How can a small helical protein cover an oily patch while accommodating the charges on either side of it? This site on the Bacillota anti-sigma F factor antagonist poses that problem: its nonpolar side chains lie between acidic loops and a basic helix.

Target: MNYKEERPMSLTYEIKHRNMVVRLDAEIDHHHAEEIRDKLDQLIDMNSIKVLIFDFSNTVFMDSSGIGVIMGRYRKMKQMGGDVGLIHVNDHIQRVLKLSGIYRLVKNYESIQDAIKRLV

Starting minibinder: SRDARDEERREIVDEMISFLRDLVDEFRRAKASGDLTAERARRLRRQFSFVYSFYRNNYYPELRKSDDSSLHRAIERLRAEFEELSQ

Modelled complex:
């Protein structure tokens, strides 16, 4: 393994009982979106994730690529019989998500506990 | 109904105007205070471009068919203002 070859700088995550919480990086753009997508799909498949929660506490920018990551993971999770939730959506990201119409499919929750309670 | 969809559309465009205004204000304040790093400027430009393009692609076509020209003019004024600031 090469320490300097590639370094994912776009997310951290925690998995417990097939629930995965992903904390996204400060910016989600075209380059980071592909990396995030590939990593999340790997983790979802390897761990048979049932509930995926996106944590935006550190995120300050998102464009159509970031919306695509969320929408794509929503479709994947639904095909697997699971679900997706959002937490810690600040005002800036809320405005982006609202414009996109994503809230017709995915909901914002007060906390990880609230999201798990309502999605399970 | 059509009236409900028209009202929802106008509410979203009003939110877009508010969002674009806040981005202009943030850029102006950061530039004036010396807090406008290259990274911050790039983020603001990208966010403005996203909201503006989203409006042009998804809302402007319907707006130009009606008497909602004032909303379009407000958005174009914000675009011009942002371009001047970010030169």
């Amino acid at each position: 393994m090469n320490y300097k070859e590639e370094r994912p700088m776009s997310l951290t995550y925690e998995i417990k009982h097939r629930n995965m919480v992903v904390r996204l990086d400060a910016e989600i753009d075209h380059h980071h979106a592909e990396e995030i997508r590939d990593k999340l799909d790997q983790l979802i498949d390897m761990n048979s994730i049932k509930v995926l929660i996106f944590d935006f506490s550190n995120t300050v920018f998102m464009d159509s690529s970031g919306i695509g990551v969320i929408m794509g993971r929503y479709r994947k999770m639904k095909q697997m019989g699971g679900d997706v939730g959002l937490i810690h959506v600040n005002d800036h990201i809320q405005r982006v998500l609202k414009l996109s119409g994503i809230y017709r499919l995915v909901k914002n929750y007060e906390s990880i506990q609230d999201a798990i309670k309502r999605l399970v | 109904s059509r009236d409900a969809r028209d009202e929802e559309r106008r509410e979203i465009v009003d939110e877009m105007i508010s969002f674009l205004r806040d981005l202009v204000d943030e850029f102006r304040r950061a530039k004036a205070s010396g807090d406008l790093t290259a990274e911050r400027a790039r983020r603001l430009r990208r966010q403005f471009s996203f909201v503006y393009s989203f409006y042009r692609n998804n809302y402007y076509p319907e707006l130009r068919k009606s008497d909602d020209s004032s909303l379009h003019r407000a958005i174009e004024r914000l675009r011009a203002e942002f371009e001047e600031l970010s030169q």

Every structure and binding outcome here is computed, not measured, and may be mistaken. The binder's first helix faces target R95 and L99, while its second reaches from target E27 past F61 to L99. Edits always name binder residues, and each mutant is built from and compared with the incumbent, the best design so far.

Problem: E39, on the second helix, sits near the like charge of target E27. Tell me whether E39->K affects binding.

Solution: It seems to: predicted binding weakens, and the starting design stays. The mutant has no reliable placement on the target, so contacts cannot explain why removing an apparent repulsion fails to help.

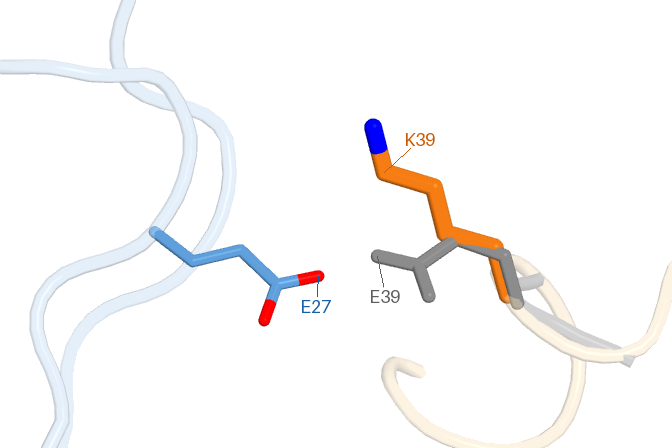
E39->K near target E27, with the mutant overlaid on the earlier pose; in close-ups the old side chain is gray, the new one orange and target residues blue. These views use one predicted model apiece and draw its polar contacts as dashes; the text follows the consensus of the predictions, so the two can differ.

Problem: I12, on the first helix, grazes target L99. Is the I12->K mutant worth pursuing?

Solution: Yes, it is predicted to bind better and becomes the incumbent. K12 only brushes target K98, which does little to explain the gain.

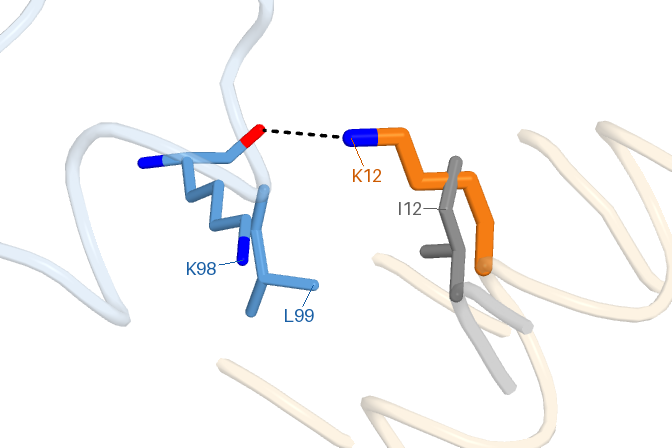
I12->K with target K98 and L99.

Problem: With K12 in place, E39 still lies near target E27. Is E39->K likely to make this binder stickier?

Solution: No, likely unchanged, and the incumbent stays. K39 scarcely reaches target E27, while binder R46 loses its salt bridge to that residue and its packing against target D29. Those losses may offset any relief of repulsion.

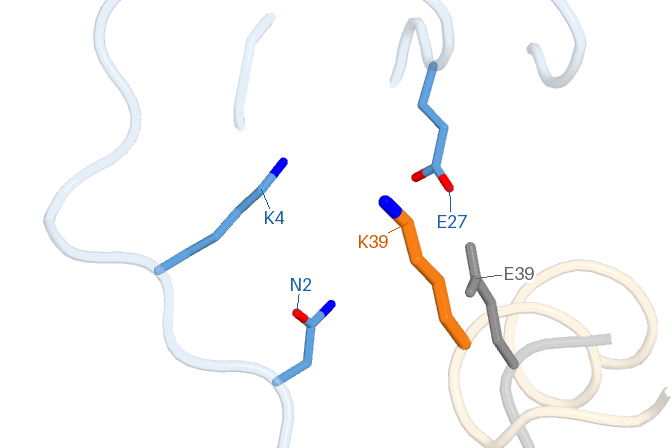
E39->K with target N2, K4 and E27.

Problem: On the first helix, E15 forms a salt bridge with target K98, and D22 with target R95; on the second, F54 rests against target L99. Tell me whether E15->L, D22->R and F54->L together affect binding.

Solution: They seem to: predicted binding weakens sharply, with no dependable pose, and the edits are dropped. An arginine facing target R95 could repel it, and a smaller residue at 54 could cover less surface, but no single edit can be blamed.

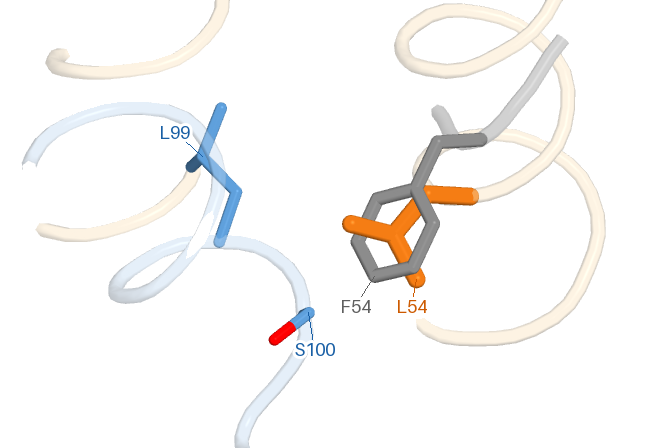
F54->L with target L99 and S100.

Problem: Along the second helix, R42 skims target E27, F50 lies against target D63, S64 and V96, and V51 meets target L99. Is a mutant with R42->K, F50->H and V51->M worth pursuing?

Solution: No, it is predicted to bind far worse and is set aside. No trustworthy pose emerges. Putting a smaller, polar ring at 50 is a plausible cause, although the other edits may contribute.

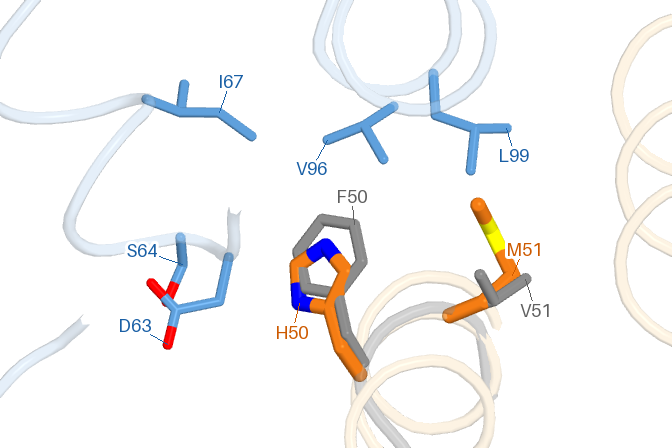
F50->H and V51->M overlaid on the earlier pose, with target D63, S64, I67, V96 and L99.

Problem: R46, on the second helix, forms salt bridges with target E27 and D29 and leans on target D29 and F61. Is R46->K likely to make the binder stickier?

Solution: Yes, likely stickier, and K46 joins the incumbent. Lysine keeps the salt bridges and the contact with target F61, though packing against D29 goes and binder V51 leaves target L99. Its compact charged tip may fit these acids better, but the contacts show no obvious gain.

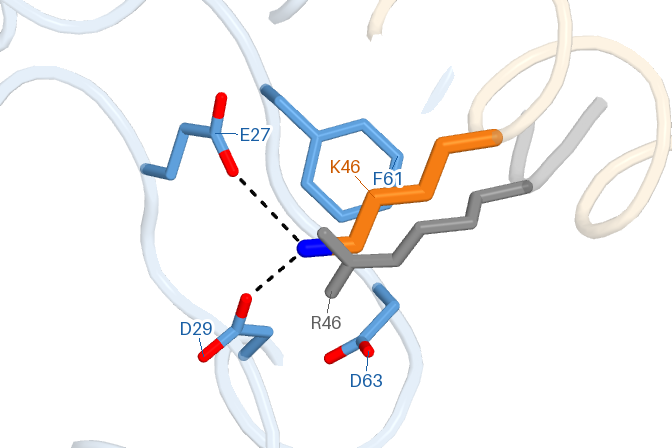
R46->K with target E27, D29, F61 and D63.

Problem: On the first helix, K12 hydrogen-bonds to the backbone of target K98, E15 grazes target R95, and F19 nestles against target R95, V96 and L99. Tell me whether K12->F, E15->L and F19->H together affect binding.

Solution: They seem to: predicted binding falls steeply, no convincing pose remains, and the incumbent stands. Phenylalanine cannot make the lysine's hydrogen bond, and histidine brings polarity to an oily spot. Either might matter, but their effects are not separated.

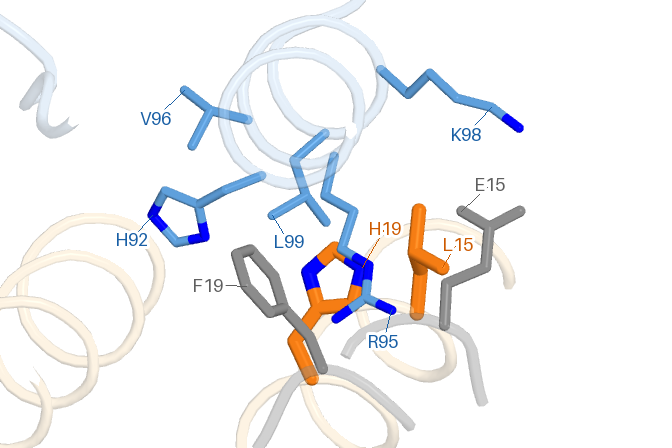
F19->H and E15->L with target H92, R95, V96, K98 and L99.

Problem: E15 lightly touches target R95, and S18, one helical turn along, hydrogen-bonds to it. Is a mutant with E15->L and S18->D worth pursuing?

Solution: Yes, predicted binding improves, and both edits are carried forward. L15 brushes target L99, and D18 makes a backbone hydrogen bond with target R95. Binder E8 gains a salt bridge to target R104, while K12 settles against target L99, near R104's like charge. The pair may seat the helix better; evidently L15 alone does not doom a mutant.

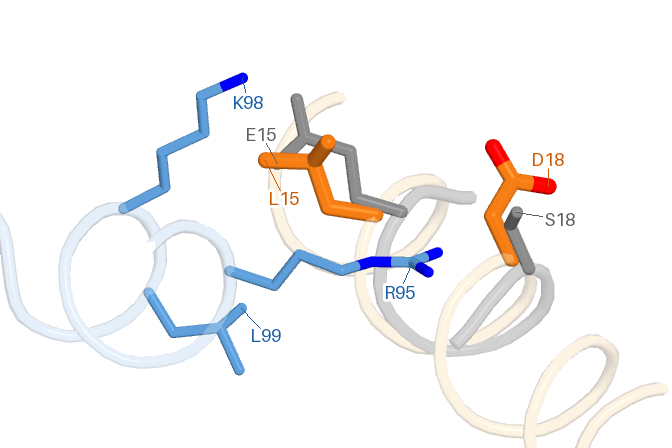
E15->L and S18->D with target R95, K98 and L99.

Problem: Q47, on the second helix, hydrogen-bonds to the backbone of target V60 and lies against target F61 and H92. Is Q47->R likely to make the binder stickier?

Solution: No, likely far less sticky, so Q47 stays. The binder adopts a different pose, with R47 touching target S57 and hydrogen-bonding to its backbone. The longer, charged side chain may not fit the original arrangement with these neighbors.

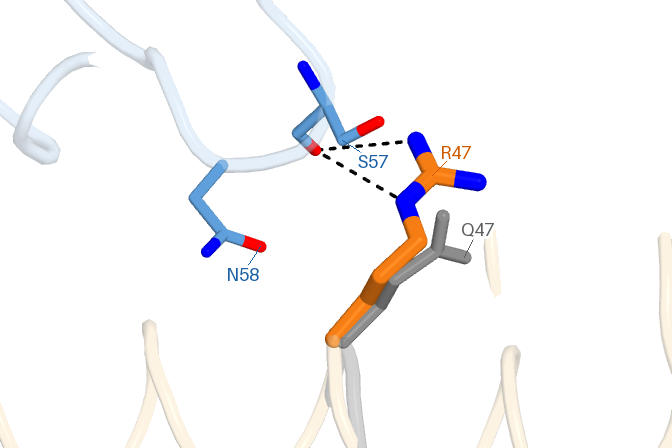
Q47->R with target S57 and N58, the old binder overlaid on the new pose.

Problem: D14, on the first helix, has no lasting target contact, while Q47 still meets target V60, F61 and H92. Tell me whether D14->A with Q47->R affects binding.

Solution: It seems to: predicted binding is again much weaker, and neither edit is kept. The pose shifts, R47 bonds to the backbone of target S57, and A14 stays clear of the target. Removing that acid apparently does not compensate.

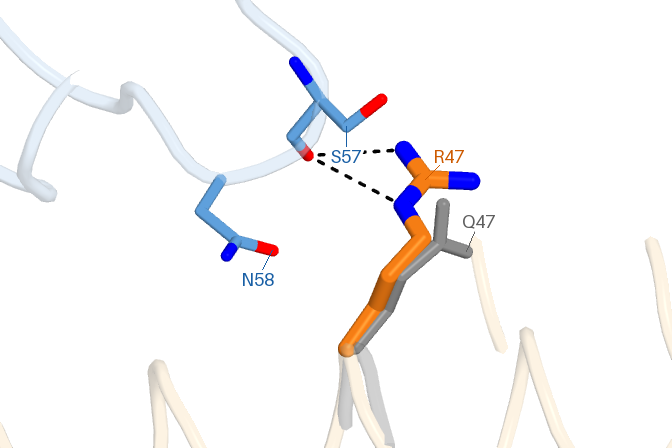
Q47->R with target S57 and N58, the old binder superimposed on the new pose.

Problem: F19 contacts target H92, R95, V96 and L99, R43 on the second helix rests on target V60, and Q47 meets target V60, F61 and H92. Is a mutant with F19->L, R43->I and Q47->R worth pursuing?

Solution: Yes, it is predicted to bind better and becomes the incumbent. R47 now keeps the backbone bond to target V60 and the contact with H92. L19 touches only target R95, I43 lies against target E27 and V60, and L15 presses onto target L99. A smaller residue at 19 may make room for R47, or losing the charge at 43 may ease repulsion within the helix. Neither explanation is tested alone.

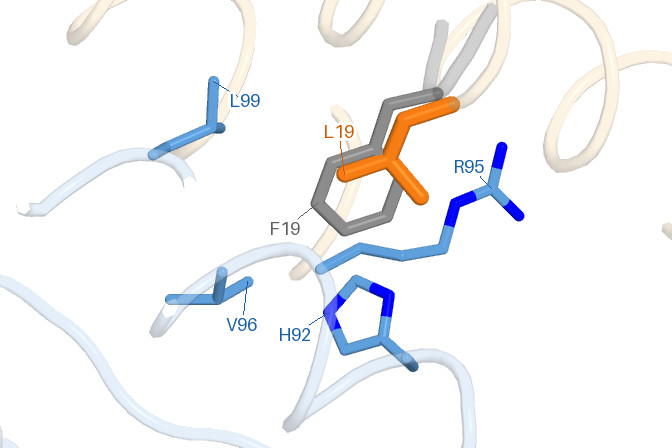
F19->L with target H92, R95, V96 and L99.

Problem: Neither R29 on the first helix nor K65 on the second steadily touches the target. Are R29->E and K65->R likely to make the binder stickier?

Solution: No, likely unchanged, so the incumbent remains. The replacements also stay off the interface, which probably explains why even a charge reversal matters little.

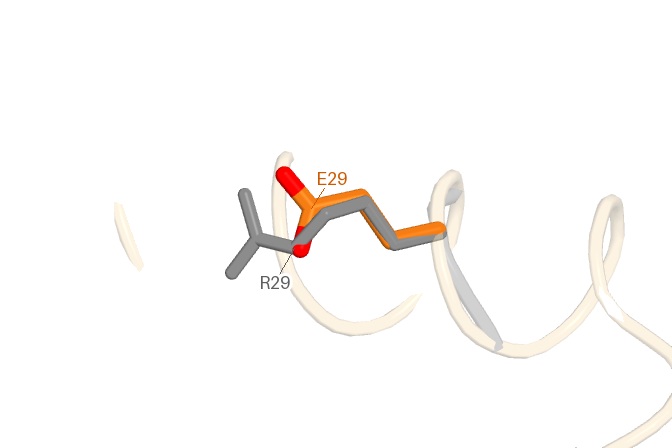
R29->E, with no target residue close enough to draw.

Problem: F50 sits against target F61, D63, S64 and V96. Tell me whether F50->M affects binding.

Solution: It seems to: predicted binding weakens greatly, no reliable pose is found, and F50 is retained. Methionine is nonpolar but flexible, so this spot probably needs phenylalanine's broad, rigid ring. That also fits the earlier mutant carrying H50.

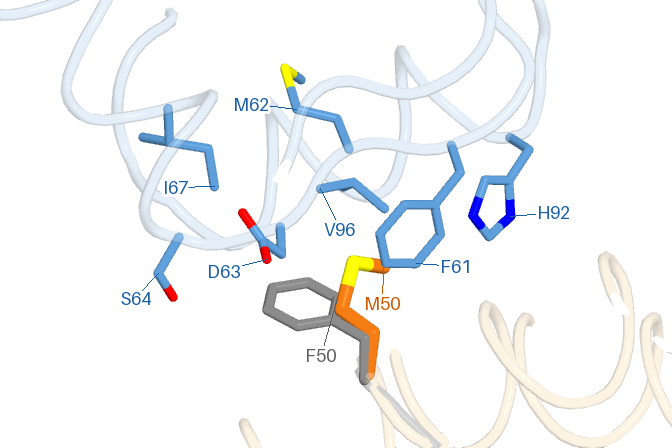
F50->M overlaid on the earlier pose, with target F61, M62, D63, S64, I67, H92 and V96.

Problem: L15 is tucked against target R95, K98 and L99, and I43 against target E27 and V60. Is a mutant with L15->F and I43->F worth pursuing?

Solution: No, it is predicted to bind much worse and is discarded. It lacks a credible pose. One or both rings may be too bulky for spaces that branched side chains fill.

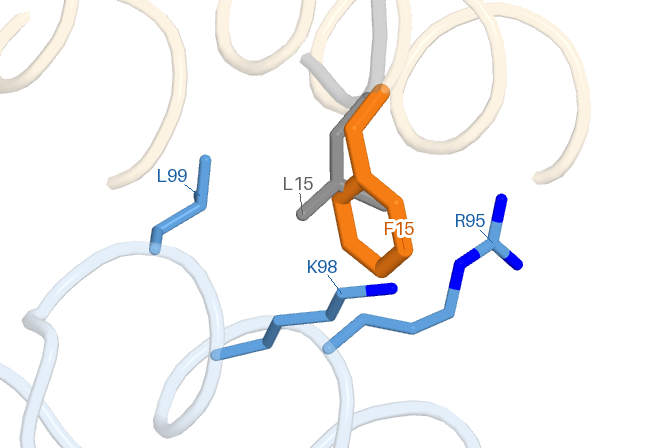
L15->F overlaid on the earlier pose, with target R95, K98 and L99.

Problem: E62 and L63, on the second helix, make no persistent target contact. Are E62->A and L63->V likely to make the binder stickier?

Solution: No, likely about the same, and they are not adopted. The smaller side chains are also out of contact, presumably leaving the interface undisturbed.

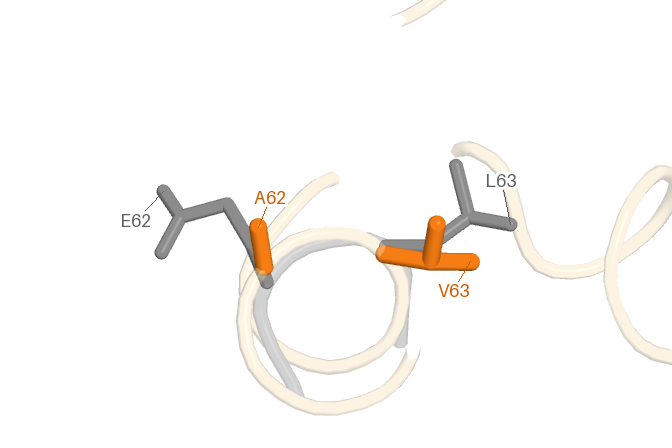
E62->A and L63->V, with no target residue near enough to show.

Problem: S70, on the third helix, has no steady contact with the target. Tell me whether S70->D affects binding.

Solution: It doesn't appear to: predicted binding holds level, and the incumbent stays. D70 finds no target partner either, so its charge probably has little influence.

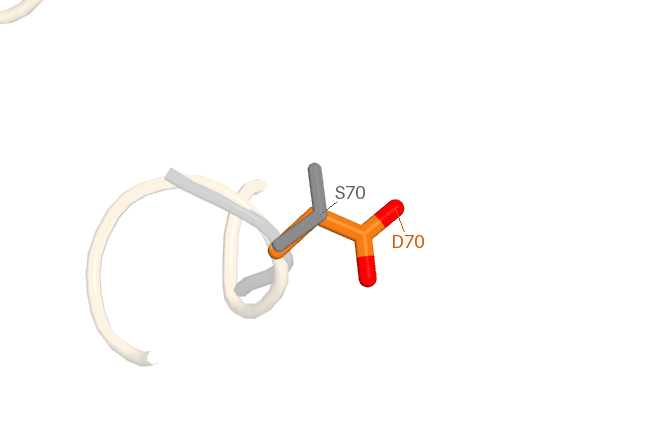
S70->D, with no target residue within drawing range.

The best design overall carries I12->K, E15->L, S18->D, F19->L, R43->I, R46->K and Q47->R. It is predicted to bind far better than the start, with a confidently modelled interface.

Final design: SRDARDEERREKVDLMIDLLRDLVDEFRRAKASGDLTAERARILRKRFSFVYSFYRNNYYPELRKSDDSSLHRAIERLRAEFEELSQ

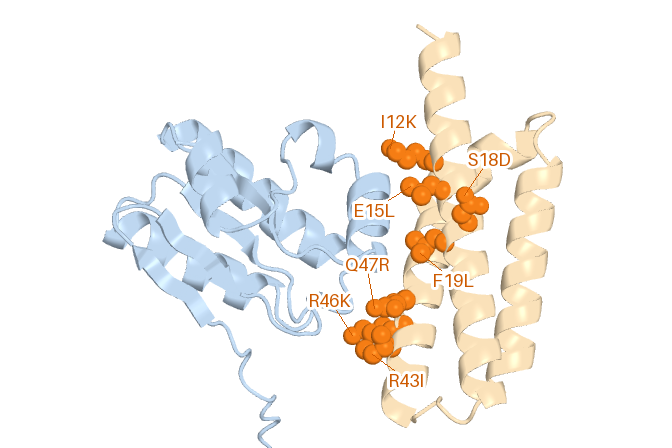
The whole final complex, with the target pale blue, the binder pale orange and side chains that differ from the start as orange spheres.

What does this target want? The predictions favor a nonpolar center, with phenylalanine at binder position 50 against target F61, D63, S64 and V96, and with L15, M16 and F54 around target L99. On the basic side, they favor a design with lysine at 12, E8 paired with target R104, and D18 and D22 beside target R95. On the acidic side, R42 pairs with target E27, and lysine is preferred to arginine at 46, bridging target E27 and D29. Position 47 donates a hydrogen bond to the backbone of target V60, and arginine is favored there only in the mutant that also brings L19 and I43.

The predictions argue against replacing F50, placing phenylalanines at both 15 and 43, or adding R47 alone. They give no reason to reverse the charge at 39, and little to edit positions away from the interface.